The target is a YfiR family protein from Enterobacterales, possibly a single domain of it. Its binding site combines an exposed strand, whose backbone can pair with a binder strand, and a neighbouring helical surface with hydrophobic and charged side chains.

Target sequence: MSAASLPLRSEVHPAAADPVLAAGVRQTVAGIISYTRWPHLKGVPRLCVFRSATYAAALDGIDAGPDLWQAIPVADVNQALAEQCDALYFGQESQRQQLEAIGAYLPRPLLTIAEQAADCSAGSAFCLKFTDDRVGFSVNLDSLSRSGVRVHPDVLMLASAGSNRHG

Starting minibinder, 67 residues: MDLDEVSSEVIIEAFKRLIAELSKREGLLVEVVGSKIRDWVLEAIESFGKKNPEWYELYLRLVREVQ

The predicted pose of the binder on its target:
């Protein structure tokens, strides 16, 4: 009957996070960081996560083992600048806002990851890509070259790191 | 072919095409953009070739096509 087609929530959706994609984001960010070297970093990198990010919660929680990063939530670029971040995870910040943050951090080595960047043409070094159930990324070599960090090219194999690959 | 004699523009463009092709074949969700860091790309190709020599051969074909 027509009534059966109606009872749906006013907003059905990941509420910020599809659990599969959230796990994918966490795995992808962990992989990127694991292939990254900061020239003078002591300890784990400080990953500043913009509150605008859909998957911010996936990056704040640590369920097992030593953290690969110290997660620091930030509301905006000014707060990110005050936190001495080693990495920034942008949410809905515009390309201009990303470039502002990156420029203000220079010459401090900074890894940048953008959750939403349709073309990854400027700004962050890594821009996440999503399908219905997987997380991948674009890497912008120009942004990476200016970042002050070194990222090993094996990071490009991360998308196959569903680790279920047999040759 | 001697990749040391190939221009950076060709090296990087061929690599972008390699990544696009591997993404299609292997179901990867990865893209490379930009126009810099020839040495990074060459390091990537060396690593890829050690893992799968067929990928290195594909890369060399793509270099010839871009030239």
């Amino acid at each position: 009957m027509s009534a059966a087609s109606l009872p749906l929530r006013s907003e059905v959706h990941p509420a910020a996070a599809d659990p599969v994609l959230a796990a994918g984001v966490r795995q992808t960010v962990a992989g990127i960081i694991s292939y990254t070297r900061w020239p003078h970093l002591k300890g784990v990198p400080r990953l500043c996560v913009f509150r605008s990010a859909t998957y911010a919660a996936a990056l704040d929680g640590i369920d097992a083992g030593p953290d690969l990063w110290q997660a620091i939530p930030v509301a905006d670029v000014n707060q990110a600048l005050a936190e001495q971040c080693d990495a920034l995870y942008f949410g809905q910040e515009s390309q201009r806002q990303q470039l502002e943050a990156i420029g203000a951090y220079l010459p401090r080595p900074l890894l940048t990851i953008a959750e939403q960047a349709a073309d990854c043409s400027a700004g962050s070094a890594f821009c996440l890509k999503f399908t219905d159930d997987r997380v991948g990324f674009s890497v912008n070599l120009d942004s990476l070259s200016r970042s002050g960090v070194r990222v090993h090219p094996d990071v490009l194999m991360l998308a196959s790191a569903g680790s279920n690959r047999h040759g | 072919m001697d990749l040391d004699e190939v221009s950076s523009e060709v090296i990087i463009e061929a690599f972008k095409r390699l990544i696009a092709e591997l993404s299609k074949r292997e179901g990867l969700l990865v893209e490379v953009v930009g126009s810099k860091i020839r040495d990074w790309v060459l390091e990537a190709i060396e690593s890829f070739g050690k893992k799968n020599p067929e990928w290195y051969e594909l890369y060399l074909r793509l270099v010839r096509e871009v030239q």

All structures and binding effects here are predicted by a model, and none is an experimental observation. Each candidate is built from and compared with the baseline, the best design so far. Residues numbered above 100 are the target's; all others named are the binder's.

## Candidate 1

Leu29 to Ile with Ser35 to Lys is predicted to stabilize the complex. Both loop positions keep their partners: residue 29 lies against target Lys129, Thr131, Arg134 and Gly136, and the backbone of residue 35 hydrogen-bonds to Asp142. Binder Leu28 newly reaches Met157, but the contacts do not show which substitution helps. Both enter the baseline.

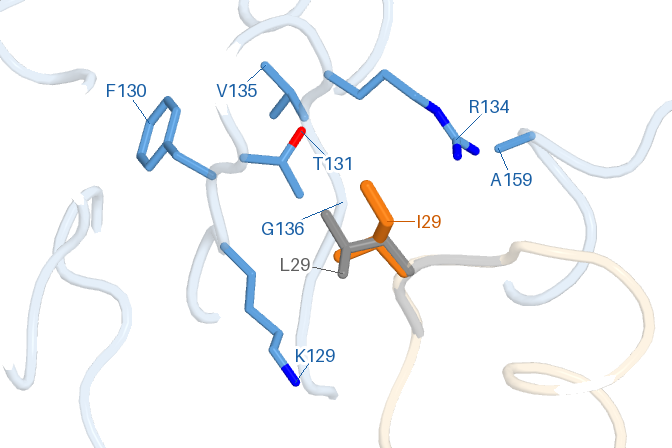
Leu29 to Ile (old side chain gray, new orange) beside target Lys129, Thr131 and Arg134 (blue). Each close-up shows one of several predicted models, with close polar atoms joined by dashes; the text goes by what most predictions agree on, which may be fewer bonds.

## Candidate 2

Val33 to Lys with Lys36 to Ser is predicted to be deleterious. On the strand, Lys33 keeps valine's contacts with target Cys120 and Asn140 and adds a hydrogen bond to the Asp119 backbone. In the loop, Ser36 adds one to Asp142. Extra hydrogen bonds may not repay the cost of stripping water from polar groups.

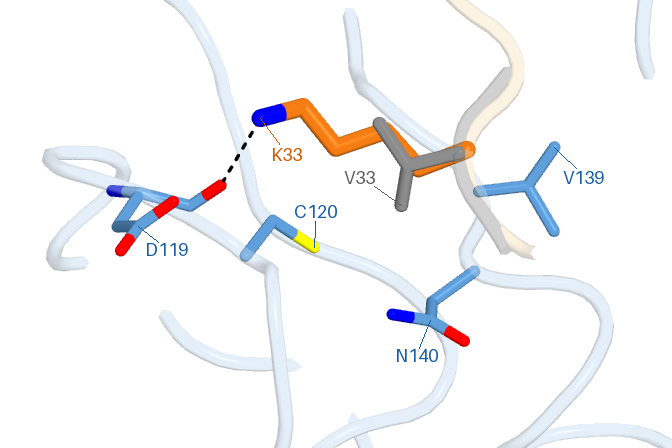
Val33 to Lys, with target Asp119, Cys120 and Asn140.

## Candidate 3

Together, Glu31 to Ala and Glu43 to Ile are predicted to destabilize the complex strongly. Ala31 preserves the strand pairing but loses the salt bridge to target Lys129 and the hydrogen bond to Ser138, a plausible cost. In helix 2, Ile43 rests against Pro153 as glutamate does.

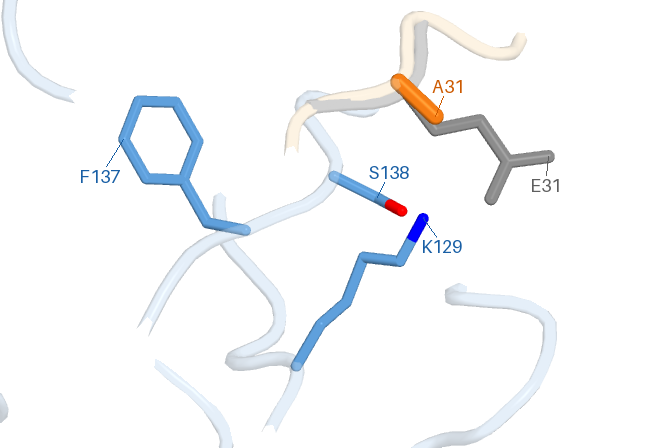
Glu31 to Ala, near target Lys129, Phe137 and Ser138.

## Candidate 4

Ser23 to Asn with Ile29 to Phe is predicted to be beneficial. The larger, flat ring retains isoleucine's contacts and also reaches target Phe130 and Val135. Position 23, in helix 1, has no stable contact before or after, so the broader packing is the likelier cause. Both substitutions carry forward.

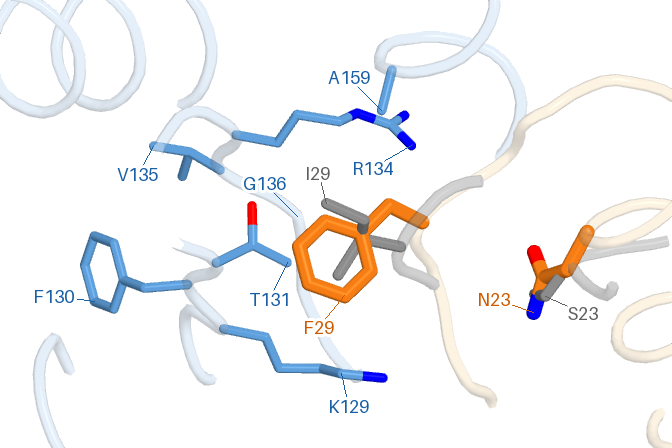
Ile29 to Phe and Ser23 to Asn, with target Lys129, Phe130 and Val135.

## Candidate 5

Changing Phe29 to Met and Glu43 to Arg is predicted to destabilize the complex. Flexible methionine gives up target Lys129 and Phe130, while Arg43 still touches Pro153 but brings a positive charge near Arg150. Either lost packing or repulsion could be responsible.

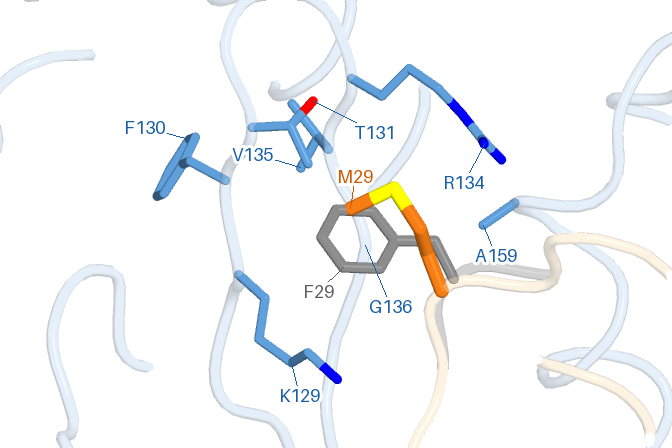
Phe29 to Met, beside target Lys129, Phe130 and Thr131.

## Candidate 6

The predicted effect of Phe29 to Ile with Lys35 to Arg is deleterious. Arg35 maintains the backbone bond to target Asp142, whereas Ile29 loses Lys129, Phe130 and Val135. Binder Ile19 and Leu28 also lose hydrophobic contacts. The result supports a role for the ring.

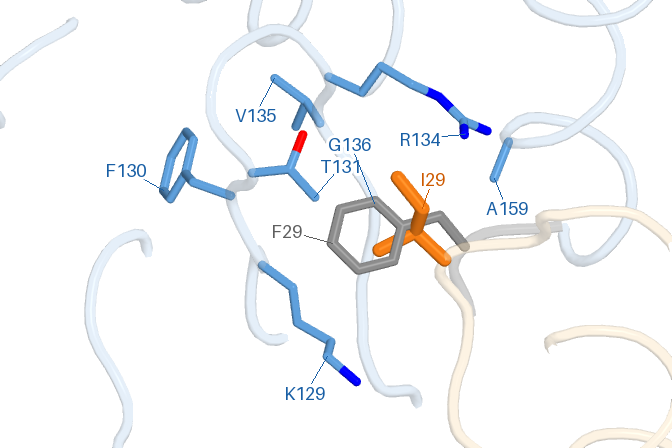
Phe29 to Ile, with target Lys129, Phe130 and Val135.

## Candidate 7

Trp40 to Glu with Lys51 to Asp is predicted to be highly deleterious. In helix 2, tryptophan covers target Leu141, Pro153 and Leu156 and hydrogen-bonds to the Val151 backbone; glutamate touches only Leu141 and Ser145. Asp51 turns a salt bridge with Asp154 into a meeting of like charges. Both changes probably hurt.

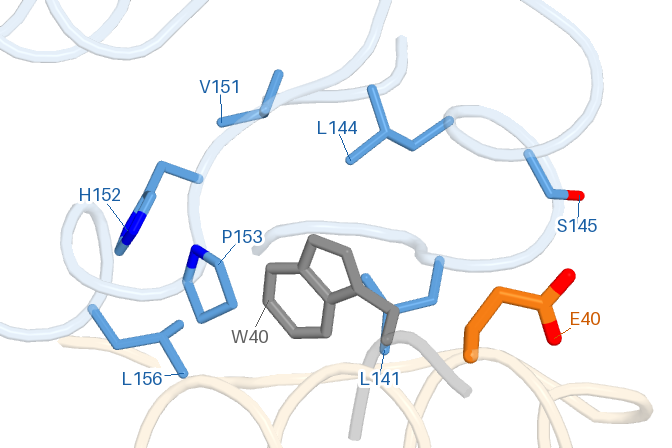
Trp40 to Glu, among target Leu141, Val151, Pro153 and Leu156.

## Candidate 8

Strong destabilization is predicted for Leu28 to Ile with Tyr56 to Lys. Loop residue 28 keeps target Met157 and adds Ser160, and position 56, in helix 3, makes no lasting contact in either form. Binder Ile19 loses Leu156, but these small shifts do not explain so large an effect.

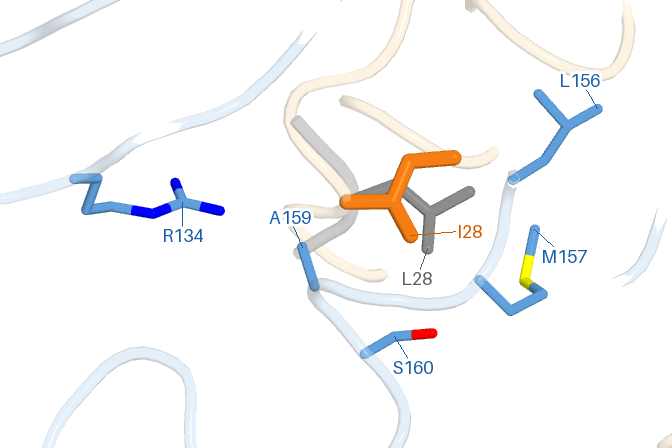
Leu28 to Ile, near target Met157 and Ser160.

## Candidate 9

Glu26 to Gln with Glu43 to Ser is predicted to destabilize the complex greatly. Residue 26, in helix 1, has no consistent partner either way, and short Ser43 only grazes target Pro153. Removing two negative charges might weaken attraction to the site's arginines, though the contacts leave this uncertain.

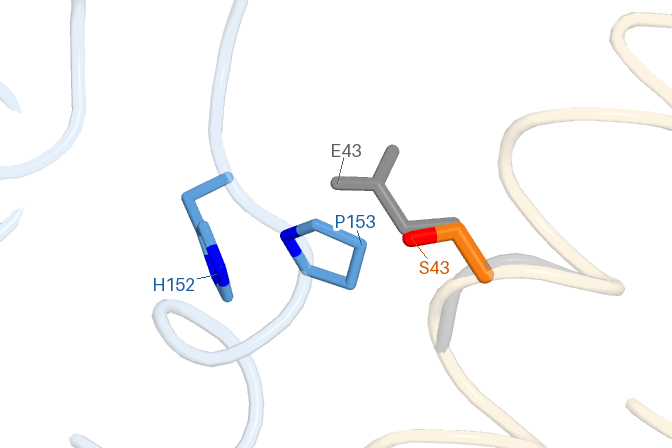
Glu43 to Ser, beside target His152 and Pro153.

## Candidate 10

Combining Phe29 to Tyr and Glu31 to Gln is predicted to be deleterious. Tyrosine preserves the ring's contacts and adds a hydrogen bond to the backbone of target Phe130. Uncharged Gln31 still bonds to Ser138 but forms no salt bridge with Lys129. That loss is the likelier cause, so tyrosine's own effect remains open.

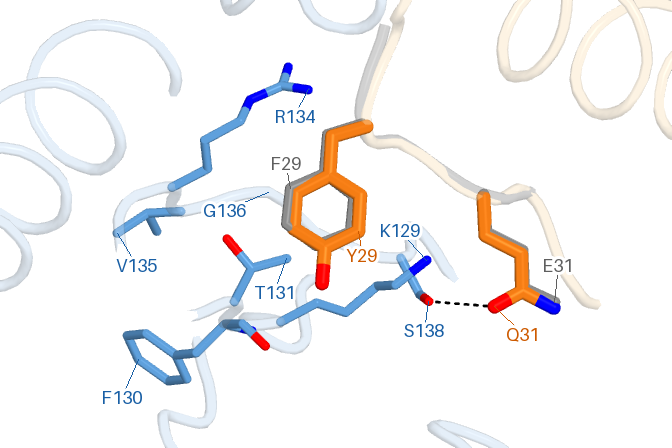
Phe29 to Tyr and Glu31 to Gln, with target Lys129, Phe130 and Ser138.

## Candidate 11

Glu31 to Met with Phe48 to Asn is predicted to be severely deleterious. The binder cannot be placed reliably, so its new contacts are unknown. The substitutions remove the charge that pairs with target Lys129 and the helix 2 ring that covers Leu156 and Met157, plausibly weakening both halves of the interface.

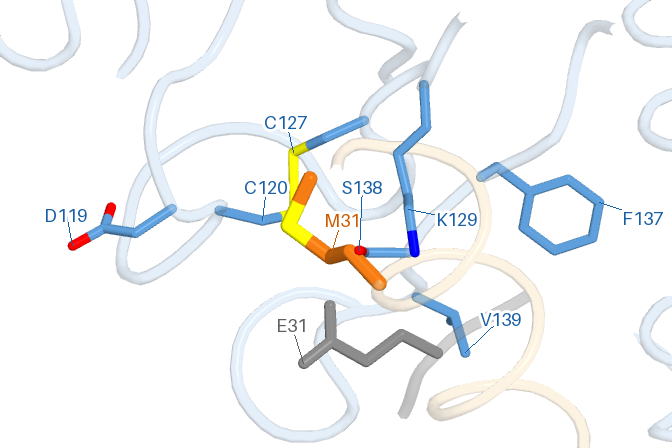
Glu31 to Met, overlaid on the baseline's pose, with target Lys129 and Ser138.

## Candidate 12

Leu28 to Val and Ile37 to Ala are together predicted to destabilize the complex. Both shorten loop side chains. Val28 still meets target Met157, and Ala37 keeps Leu141 while losing Ser145. This modest change offers no clear explanation.

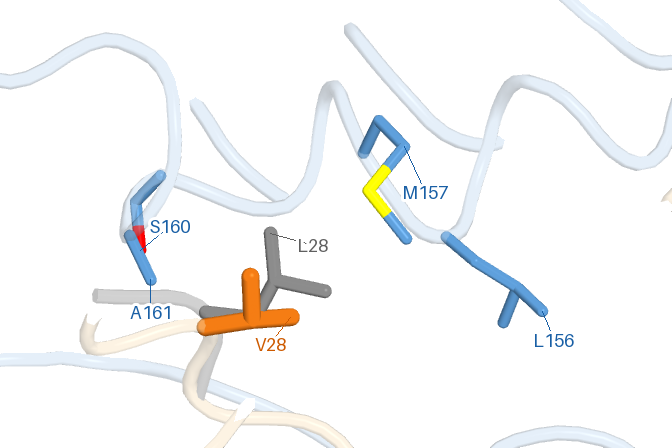
Leu28 to Val, near target Leu156, Met157 and Ser160.

## Candidate 13

A strongly deleterious effect is predicted for Leu28 to Glu with Phe29 to Ile. Glu28 trades target Met157 for contact with Ala159 and a salt bridge to Arg134, while Ile29 loses Phe130 and Val135. The new charge pair apparently cannot compensate for the lost packing.

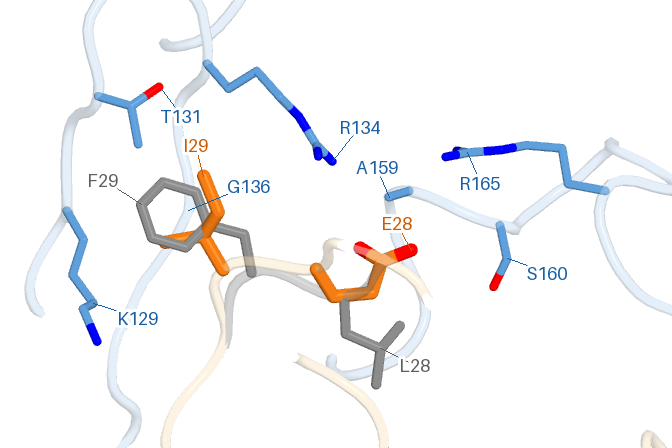
Phe29 to Ile and Leu28 to Glu, with target Thr131, Arg134 and Ala159.

## Candidate 14

Glu31 to Asp with Lys36 to Gln is predicted to destabilize the complex sharply. The contacts do not account for this: Asp31 retains its bonds to target Lys129 and Ser138, and Gln36 keeps Asp142 while removing a like charge near Arg146. Perhaps the shorter aspartate reaches its partners with poorer geometry.

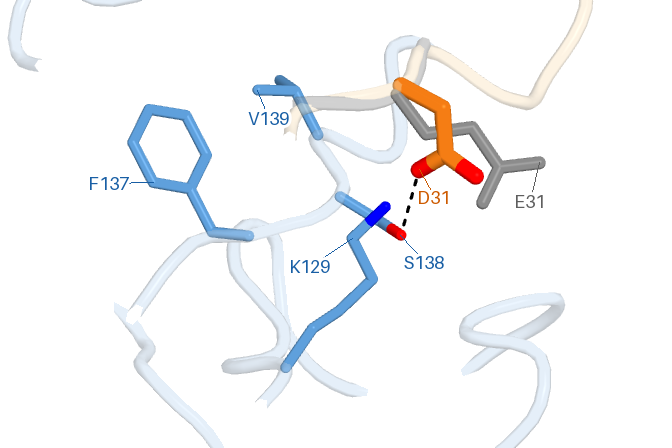
Glu31 to Asp, beside target Lys129 and Ser138.

## Candidate 15

The pair Val32 to Ala and Lys35 to Phe is predicted to be highly deleterious. Modelling yields no dependable arrangement of the complex. In the baseline, strand residue Val32 sits against target Val139, Leu141 and Leu156, so alanine may leave a cavity. Phe35 could also disturb the loop that bonds to Asp142.

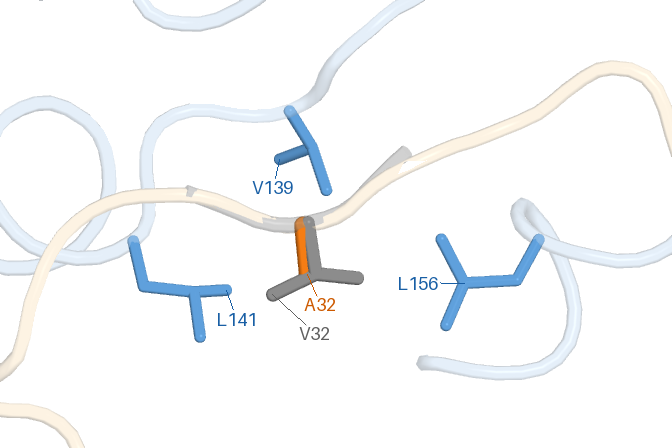
Val32 to Ala, with target Val139, Leu141 and Leu156.

## Candidate 16

Phe15 to Ile with Ile37 to Val is predicted to destabilize the complex strongly. Val37 keeps target Leu141 and Ser145, but Ile15, in helix 1, no longer reaches Leu156. Binder Val32 loses Val139 and new contacts appear elsewhere, suggesting unfavorable repacking around the missing ring.

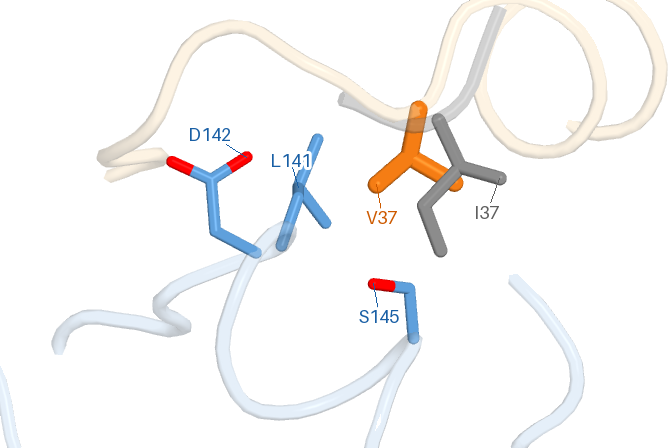
Ile37 to Val, near target Leu141, Asp142 and Ser145.

## Candidate 17

Ile37 to Gly with Tyr56 to Lys is predicted to stabilize the complex. Gly37 loses target Ser145 and scarcely meets Leu141, and residue 56 stays out of the interface, so contacts do not explain the gain. Glycine may allow a loop conformation that isoleucine, valine and alanine resist. Lys56 also occurs in candidate 8, with the opposite outcome, but neither substitution is tested alone. Both join the baseline.

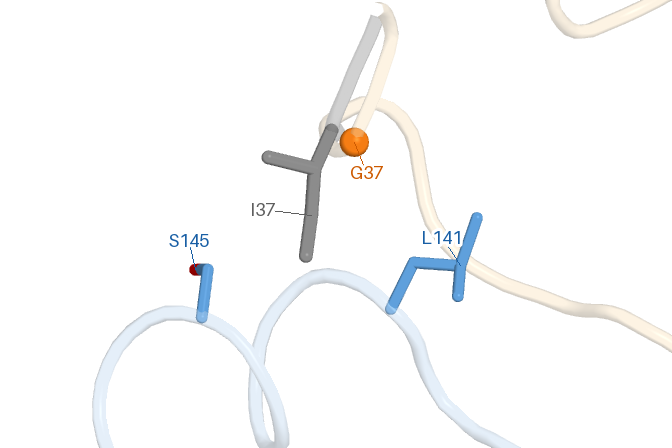
Ile37 to Gly, beside target Leu141 and Ser145.

## Candidate 18

Glu26 to Ser with Phe29 to Lys is predicted to be deleterious. Ser26 gives up a marginal contact with target Arg165. Lys29 keeps the backbone bond to Phe137 but none of the ring's packing, and its charge probably suits a surface flanked by Lys129 and Arg134 poorly.

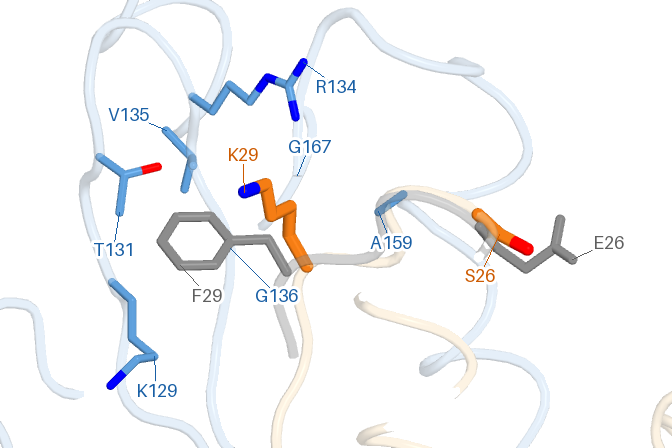
Phe29 to Lys and Glu26 to Ser, with target Lys129, Thr131 and Arg134.

## The final design and what the target favors

Candidate 17 is the best overall, and its confidently modelled complex is predicted to be far more stable than the starting one. It carries Ser23 to Asn, Leu29 to Phe, Ser35 to Lys, Ile37 to Gly and Tyr56 to Lys.

Final sequence: MDLDEVSSEVIIEAFKRLIAELNKREGLFVEVVGKKGRDWVLEAIESFGKKNPEWKELYLRLVREVQ

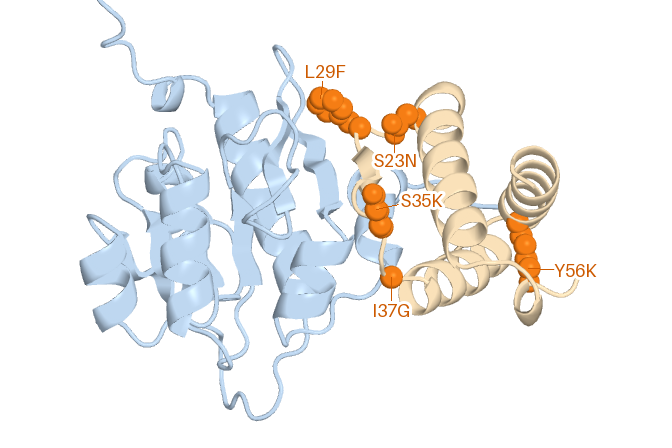
The final complex, with the target pale blue, the binder pale orange and substituted side chains as orange spheres.

Because substitutions come in pairs, preferences at single positions are inferences. The predictions favor a binder whose residues 29, 31 and 33 pair through their backbones with target Phe137, Val139 and Leu141. Along this stretch they favor an aromatic ring at 29, glutamate at 31 for Lys129 and Ser138, and valines at 32 and 33.

Over the target's hydrophobic Leu141, Pro153, Leu156 and Met157, they favor bulky nonpolar side chains: Phe15, Leu28, Trp40 and Phe48. At the rim, Glu43 and Lys51 complement target Arg150 and Asp154, and loop position 37 can do without a side chain. The predictions argue against shrinking or charging the hydrophobic anchors, neutralizing or shortening Glu31, introducing like charges at the rim, and trading packing for an extra polar bond.